# Mutating a minibinder against a bacterial HU protein

The target is the HU family DNA-binding protein of Microbacterium keratanolyticum.

Target sequence: MSTTIEPREKKTAESRISRTEFVQRAARRAKLPVRTMQAAYDALTEEIIDLVKAKNRVTLTGFGRFYQQPHKGHLAQASPGEKGSSTTRVPDYVVLKFSATRDANRRLSMTDEEAAAELLQKRRPVQRKTAAAGGQEG

Starting binder sequence: DDDDDDDDDDDESSIESDLRFFKSVLRKVARRARDDGDDDDEYDPSFIQDVRRFLFKFMLYQLRRAGASEEEIRRFRRIFRRLIS

In silico complex, binder last:
Amino acid sequence: MSTTIEPREKKTAESRISRTEFVQRAARRAKLPVRTMQAAYDALTEEIIDLVKAKNRVTLTGFGRFYQQPHKGHLAQASPGEKGSSTTRVPDYVVLKFSATRDANRRLSMTDEEAAAELLQKRRPVQRKTAAAGGQEG
Amino acid sequence: DDDDDDDDDDDESSIESDLRFFKSVLRKVARRARDDGDDDDEYDPSFIQDVRRFLFKFMLYQLRRAGASEEEIRRFRRIFRRLIS
Repeated sequence: MSTTIEPREKKTAESRISRTEFVQRAARRAKLPVRTMQAAYDALTEEIIDLVKAKNRVTLTGFGRFYQQPHKGHLAQASPGEKGSSTTRVPDYVVLKFSATRDANRRLSMTDEEAAAELLQKRRPVQRKTAAAGGQEG
Repeated sequence: DDDDDDDDDDDESSIESDLRFFKSVLRKVARRARDDGDDDDEYDPSFIQDVRRFLFKFMLYQLRRAGASEEEIRRFRRIFRRLIS
């Protein structure tokens, strides 16, 4: 059988966060009213689209970059059973694309324990006074 | 320039371009609060300051995760006050 559409149960590895819940969680993290975070979210997403439409690459440090990716037009079937027009021309278009930084992707793969351990290391930059201890290794 | 590599994507110019982006975001927030705030208090001055504080904390968090030195953080604070004030 080729109808191996995944059963409903196999899709439980991913849960969904609505836009509303995302904004609420962001507001709580930032200690801001939800209404304020909603306005910031709207302005952020609209500005990204405006700048990318003007062919800018928008980079957020430590996170990733947004850019447009052009797609060539093609002929497509509007409907499989349709008789009037068997093909429809899809014009050239662009899509918004995001590409994470390598560090952001690496953080996605870290466990919570690994991330916590690395964060502790980064909060403690090199201290030069420990070189006097008895350990003699470099 | 010609290099199309990721050097240009996340280096020093990233801080300044991030700040320009956030400045334009703040302008959009302020414009909407002034023009079309017809059913809530979006033009409240504390509202704009709250968004500004959020953007500051967001940038500071990202810089610290990236391992920015204390000198880089001081420079970020100074530039942030100039561009976002």

All structures and effects on binding described here come from computation, not from experiment.

## Mutant 1

What do K28R, F47V and Q62N do to the starting binder?

Result: Predicted affinity rises, and this becomes the parent sequence. On the binder's first helix, R28 keeps lysine's salt bridges to target E47 and D50 and adds one to E46, suggesting that arginine's broad charged tip suits this acidic patch. On the second helix, V47 largely gives up phenylalanine's packing on target T36 and A39, while N62 settles against target T61. No single mutation can be credited.

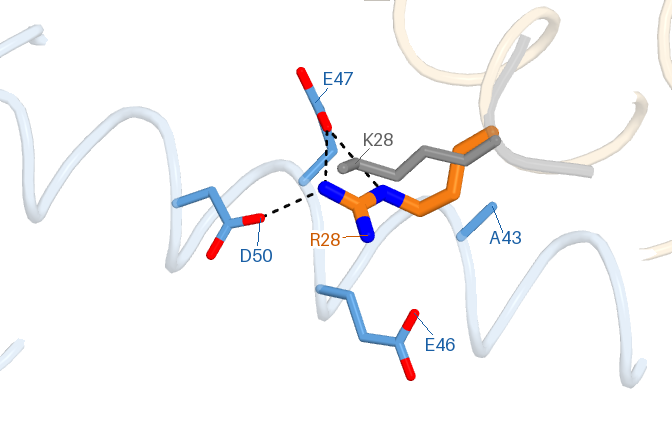
K28R near target A43, E46, E47 and D50, with the old side chain gray, the new one orange and target residues blue. Throughout, dashed lines are the polar contacts of just the one model drawn; the text counts only contacts that most of the models share.

## Mutant 2

What happens with I48L, Y61S and R65S, all on the second helix?

Result: Predicted affinity holds level, and the parent stays. Binder positions 48 and 61 had little or no target contact. S65 loses arginine's salt bridge to target E118 but also escapes the like charges of target R106 and R107, so the effects may cancel.

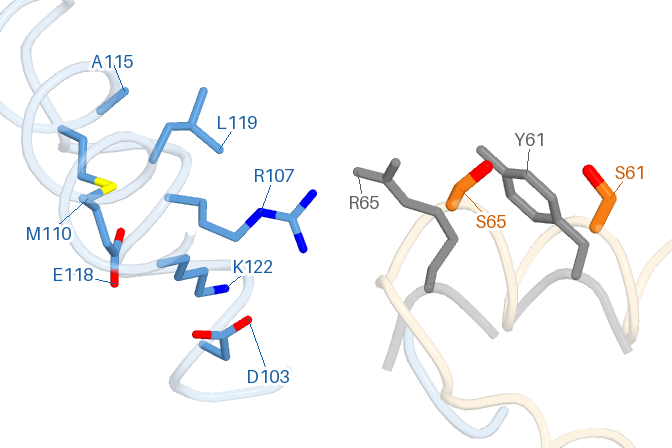
R65S and Y61S, with target residues including R107, E118 and K122.

## Mutant 3

How does the second helix take V51E and M59N?

Result: The mutant is far less likely to bind, by the model, and is dropped. Binder V51 rested on target A40, whereas M59 only grazed T61. No reliable pose emerges, but forcing a charge against nonpolar A40 is a plausible cause.

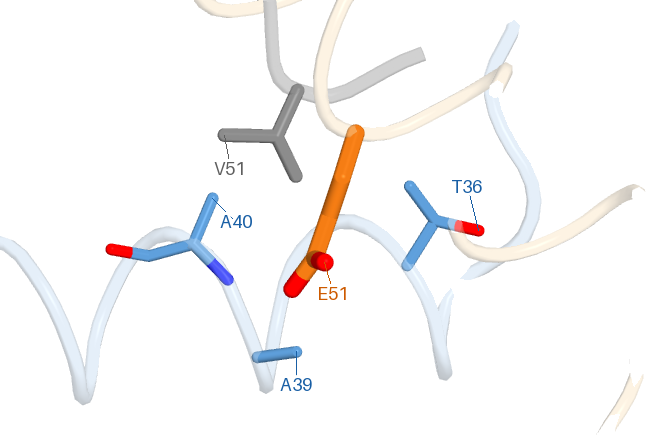
V51E beside target T36, A39 and A40.

## Mutant 4

What if one side chain shrinks and another grows, with V25A and L55F?

Result: The pair is predicted to be helpful and joins the parent sequence. Binder A25 still sits on target A43 and L44, though it no longer reaches E47. Where leucine only brushed target L44, F55 covers both A40 and L44. The ring probably fills this nonpolar surface better, although neither mutation is tested alone.

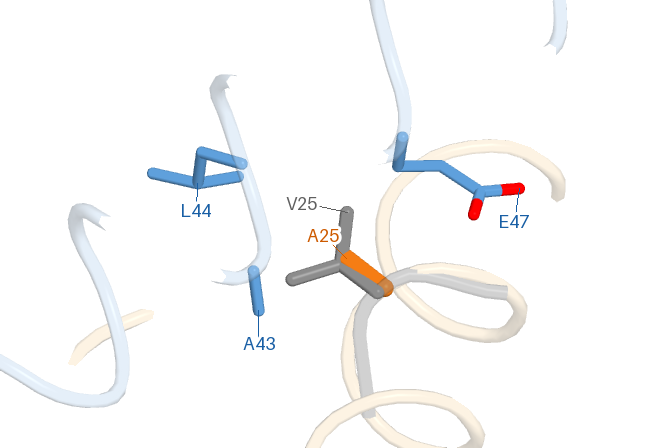
V25A facing target A43, L44 and E47.

## Mutant 5

Where do A25D and R81L lead?

Result: Predicted affinity falls sharply, so the parent is kept. The model finds no trustworthy pose. Binder R81, on the third helix, had no lasting target contact, which points suspicion at D25: it would bury a carboxylate against target A43 and L44, near acidic E47.

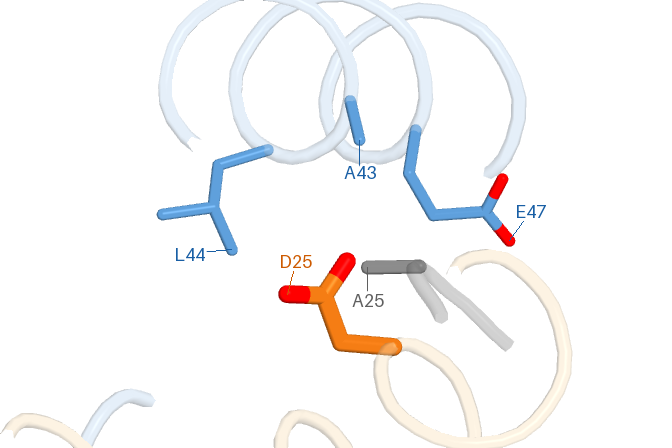
A25D laid onto the parent's pose, near target A43, L44 and E47.

## Mutant 6

What follows from R28A, L63K and R65H?

Result: Together they are predicted to be very harmful and are discarded. Binder A28 retains contact with target A43 but forfeits the salt bridges to E46, E47 and D50. H65 loses a backbone hydrogen bond to target K122, and K63 moves against target T61. Stripping position 28 is a likely cost, but the others may contribute.

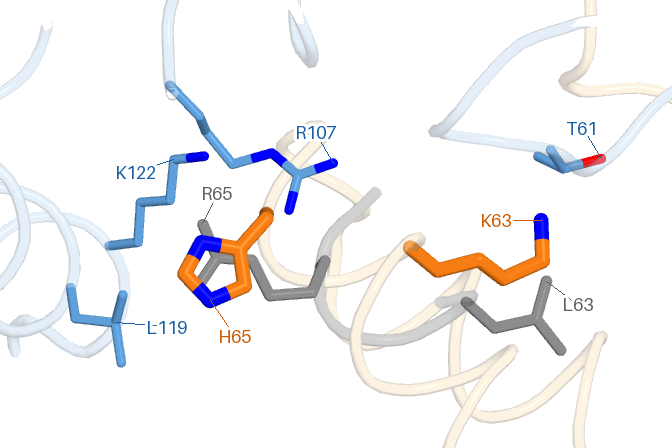
R65H and L63K, with target T61, R107, L119 and K122.

## Mutant 7

How does the binder respond to A25G and K57E?

Result: Predicted affinity falls steeply, and the parent stands. Binder G25 hardly reaches target A43 and L44, and the pose shifts. Position 57 has no steady target contact either way. Glycine presumably leaves a gap and loosens the helix where alanine's methyl group fitted.

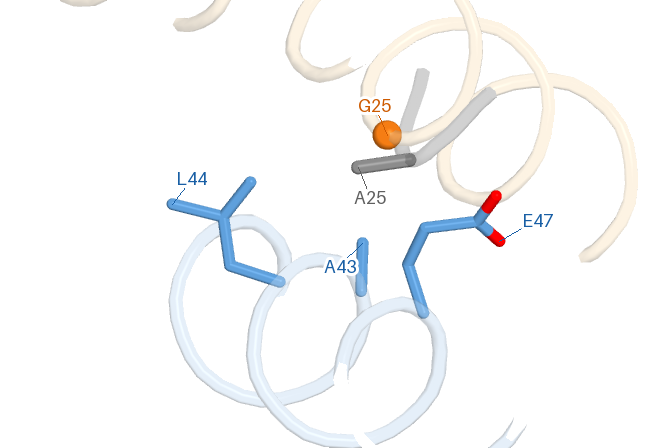
A25G opposite target A43, L44 and E47.

## Mutant 8

What is the effect of F55M with R81K?

Result: By the model, binding becomes much less likely, and both are rejected. Binder M55 loses target A40 and only skims L44. Since R81K is a conservative swap away from the interface, the likelier explanation is that a flexible chain cannot replace the broad ring.

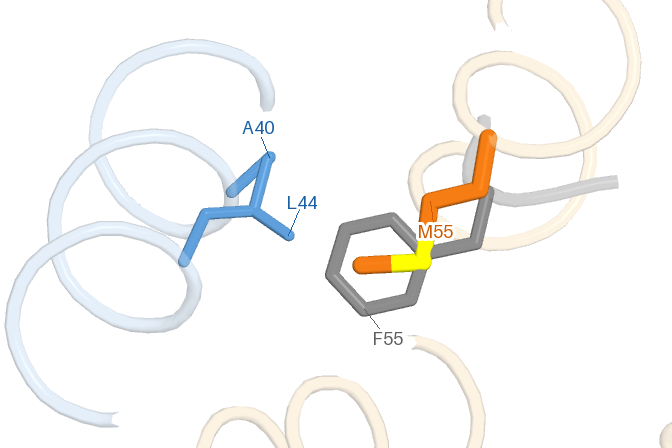
F55M next to target A40 and L44.

## Mutant 9

What about I15M and F21W on the first helix?

Result: Predicted affinity falls a long way, leaving the parent in place. Binder W21 keeps phenylalanine's contacts with target L44, E47, I48, L51, V58 and L60, and adds a hydrogen bond to the T59 backbone. However, M15 loses a faint touch on target T61, and binder S14 and D18 each lose a hydrogen bond to it. The bulkier ring may be disturbing its neighbors.

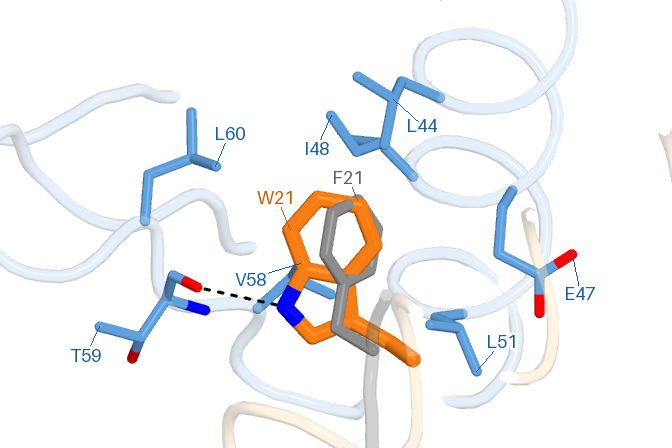
F21W among target L44, E47, I48, L51, V58, T59 and L60.

## Mutant 10

How do D5E, F21I and A25E fare?

Result: The set is predicted to be strongly harmful and is not kept. There is no dependable pose to inspect. Binder D5, in a loop, had paired with target R102, and F21 had filled a hydrophobic pocket. E25, like D25, would press a charge against target A43 and L44, making it the leading suspect.

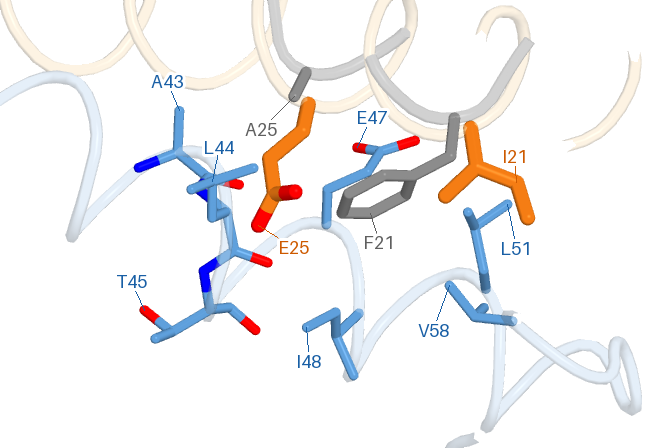
F21I and A25E laid onto the parent's pose, with target residues including A43, L44, E47 and I48.

## Mutant 11

What comes of S24G and F80W?

Result: This mutant is more likely to bind, by the model, and becomes the parent sequence. Binder G24 gives up serine's hydrogen bond to target E47, and position 80 stays off the interface. A salt bridge appears between binder D44 and target R35, but the contacts at the mutated positions do not explain the gain.

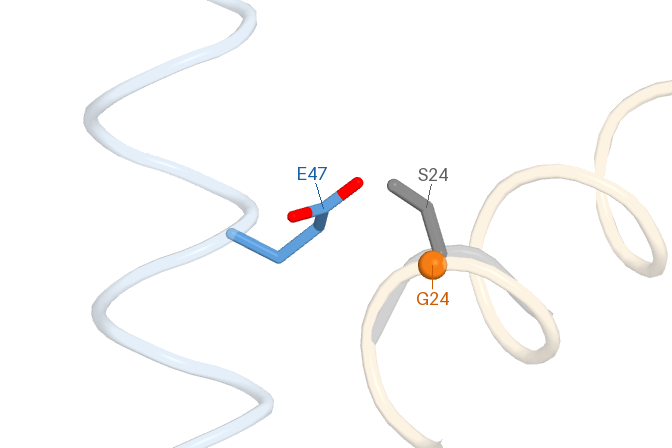
S24G beside target E47.

## Mutant 12

Do S13A and K57D make a difference?

Result: They are predicted to be harmless but bring no gain, so the parent remains. Neither binder position holds a target contact, before or after. Tolerance of an acid at 57 suggests that glycine was the problem in mutant 7.

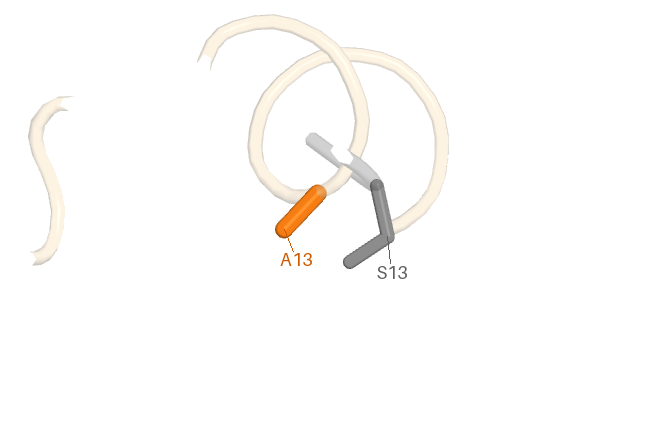
S13A, with no target residue close enough to draw.

## Mutant 13

What happens when D7S, F21L, F22T and D50E arrive together?

Result: Predicted affinity is about unchanged, and so is the choice of parent. Binder L21 retains most of the pocket, losing target V58 but reaching L51, so an aromatic ring seems optional here. T22 lets go of target L44 and L60, E50 still lies on target L32, and S7 sheds only a glancing contact with target R102.

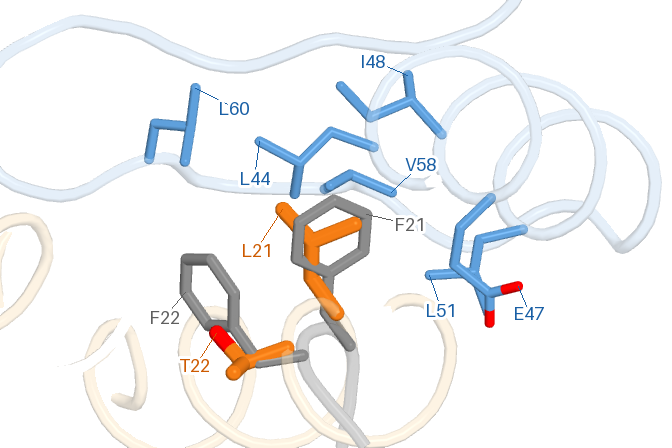
F21L and F22T, with target L44, E47, I48, L51, V58 and L60.

## Mutant 14

How do D3N and R32Y compare with the parent?

Result: The model finds binding about equally likely, and the parent is retained. Binder Y32 trades salt bridges with target D42 and E46 for packing on D42 and A43, plus hydrogen bonds to E46 and the A43 backbone. The exchange appears even. Position 3 stays clear of the target.

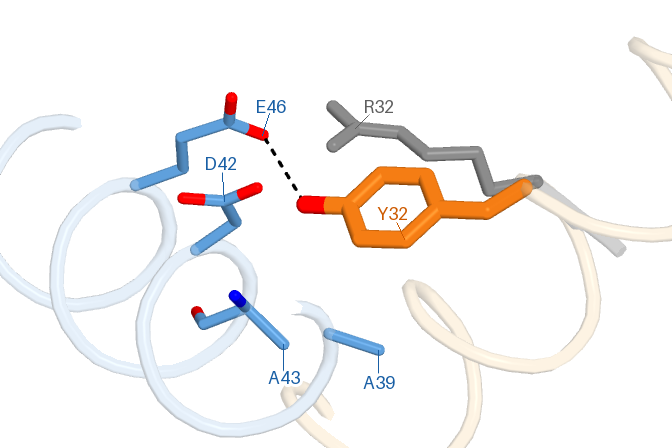
R32Y near target A39, D42, A43 and E46.

## Mutant 15

What do D6S, F22V, G24K and R64N bring?

Result: A large fall in predicted affinity rules them out. Binder S6 loses a salt bridge to the target's R65, V22 leaves target L44 and L60, and K24 presses on target E47 and L51. Position 64 makes no steady contact. Because T22 lost the same packing in a neutral mutant, crowding by K24 or the missing salt bridge may matter more.

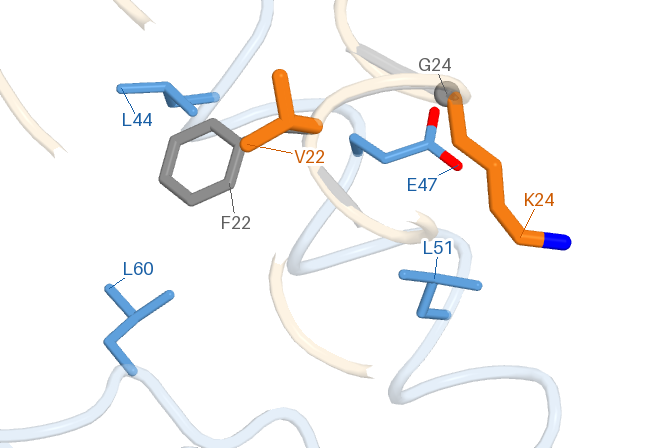
G24K and F22V, with target L44, E47, L51 and L60.

## Mutant 16

What if R28L and N62L introduce leucines?

Result: The pair is predicted to be neutral and is not adopted. Binder L28 makes no salt bridges but preserves the packing on target A43, E46 and E47, while L62 lightly touches target L60 through F63. Set beside mutant 6, this suggests that covering the patch may matter as much as charge.

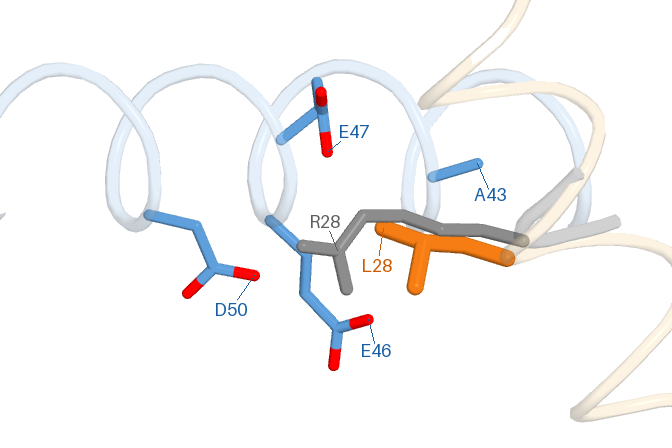
R28L facing target A43, E46, E47 and D50.

## Mutant 17

What is the outcome of D3E, F21Y, F22Y and V29L?

Result: The mutant is much less likely to bind, by the model, so the parent carries on. Binder Y21 stays in the pocket and hydrogen-bonds to the target L44 backbone, while Y22 loses target L60. L29 leans on target A43, and E3 makes no steady contact. A hydroxyl may be costly in this greasy pocket, though the mutations cannot be separated.

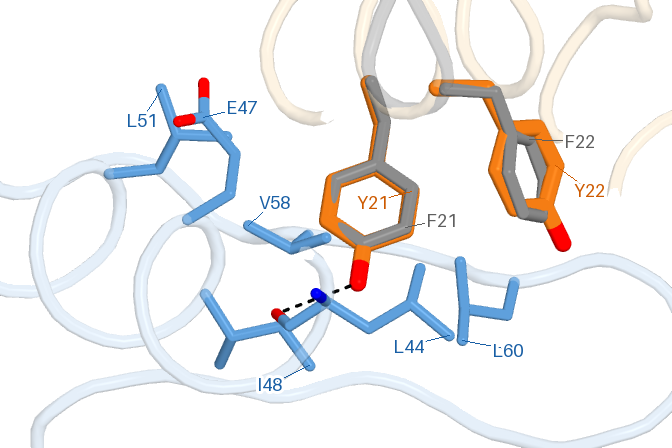
F21Y and F22Y among target L44, E47, I48, L51, V58 and L60.

## Mutant 18

What do D10A, S14A, E16R and E72N change?

Result: Predicted affinity rises, and all four are kept. Binder A14 loses serine's hydrogen bond to target T61, which it and A10 only graze. Positions 16 and 72 remain off the interface. Contacts do not account for the gain; a steadier helix or reduced negative charge might.

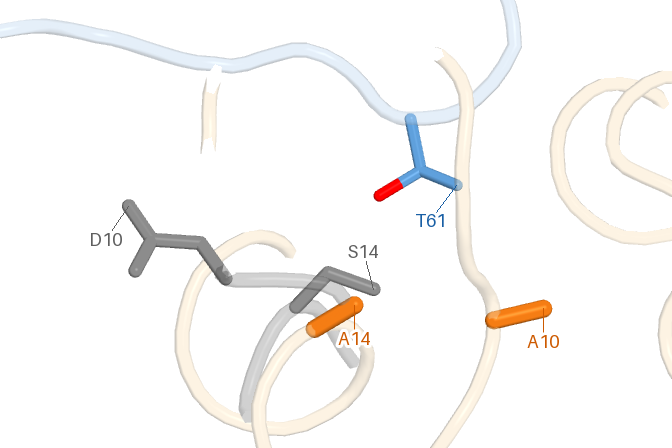
S14A and D10A near target T61.

## What the target wants

Mutant 18 is the best design overall, with far higher predicted affinity than the start and a confidently modelled interface. It accumulates the mutations of mutants 1, 4, 11 and 18.

Final binder sequence: DDDDDDDDDADESAIRSDLRFFKGALRRVARRARDDGDDDDEYDPSVIQDVRRFFFKFMLYNLRRAGASEENIRRFRRIWRRLIS

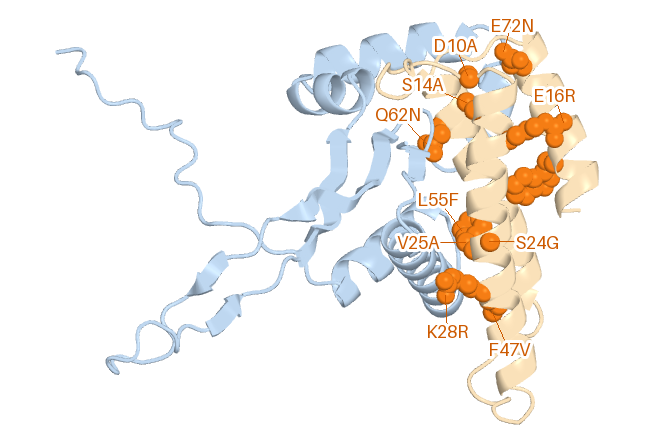
The final complex, with the target pale blue, the binder pale orange and side chains that differ from the start as orange spheres.

The predictions favor a hydrophobic center. Binder position 21 takes phenylalanine, or leucine, in the pocket lined by target L44, I48, L51, V58 and L60. Position 25 suits alanine against target A43. Binder V51 and F55 cover target A40, with F55 also reaching L44, and the never-mutated F54 spans target A30, L32, M37 and A40.

Around this center, the favored designs keep binder D18 hydrogen-bonded to target T61 and a long side chain at 28, with arginine pairing with target E46, E47 and D50. Binder positions 22, 32 and 65 appear more forgiving.

Although each was tested alongside other mutations, the predictions argue against acids at binder positions 25 and 51, glycine at 25, tryptophan or tyrosine at 21, lysine at 24, alanine at 28 and methionine at 55.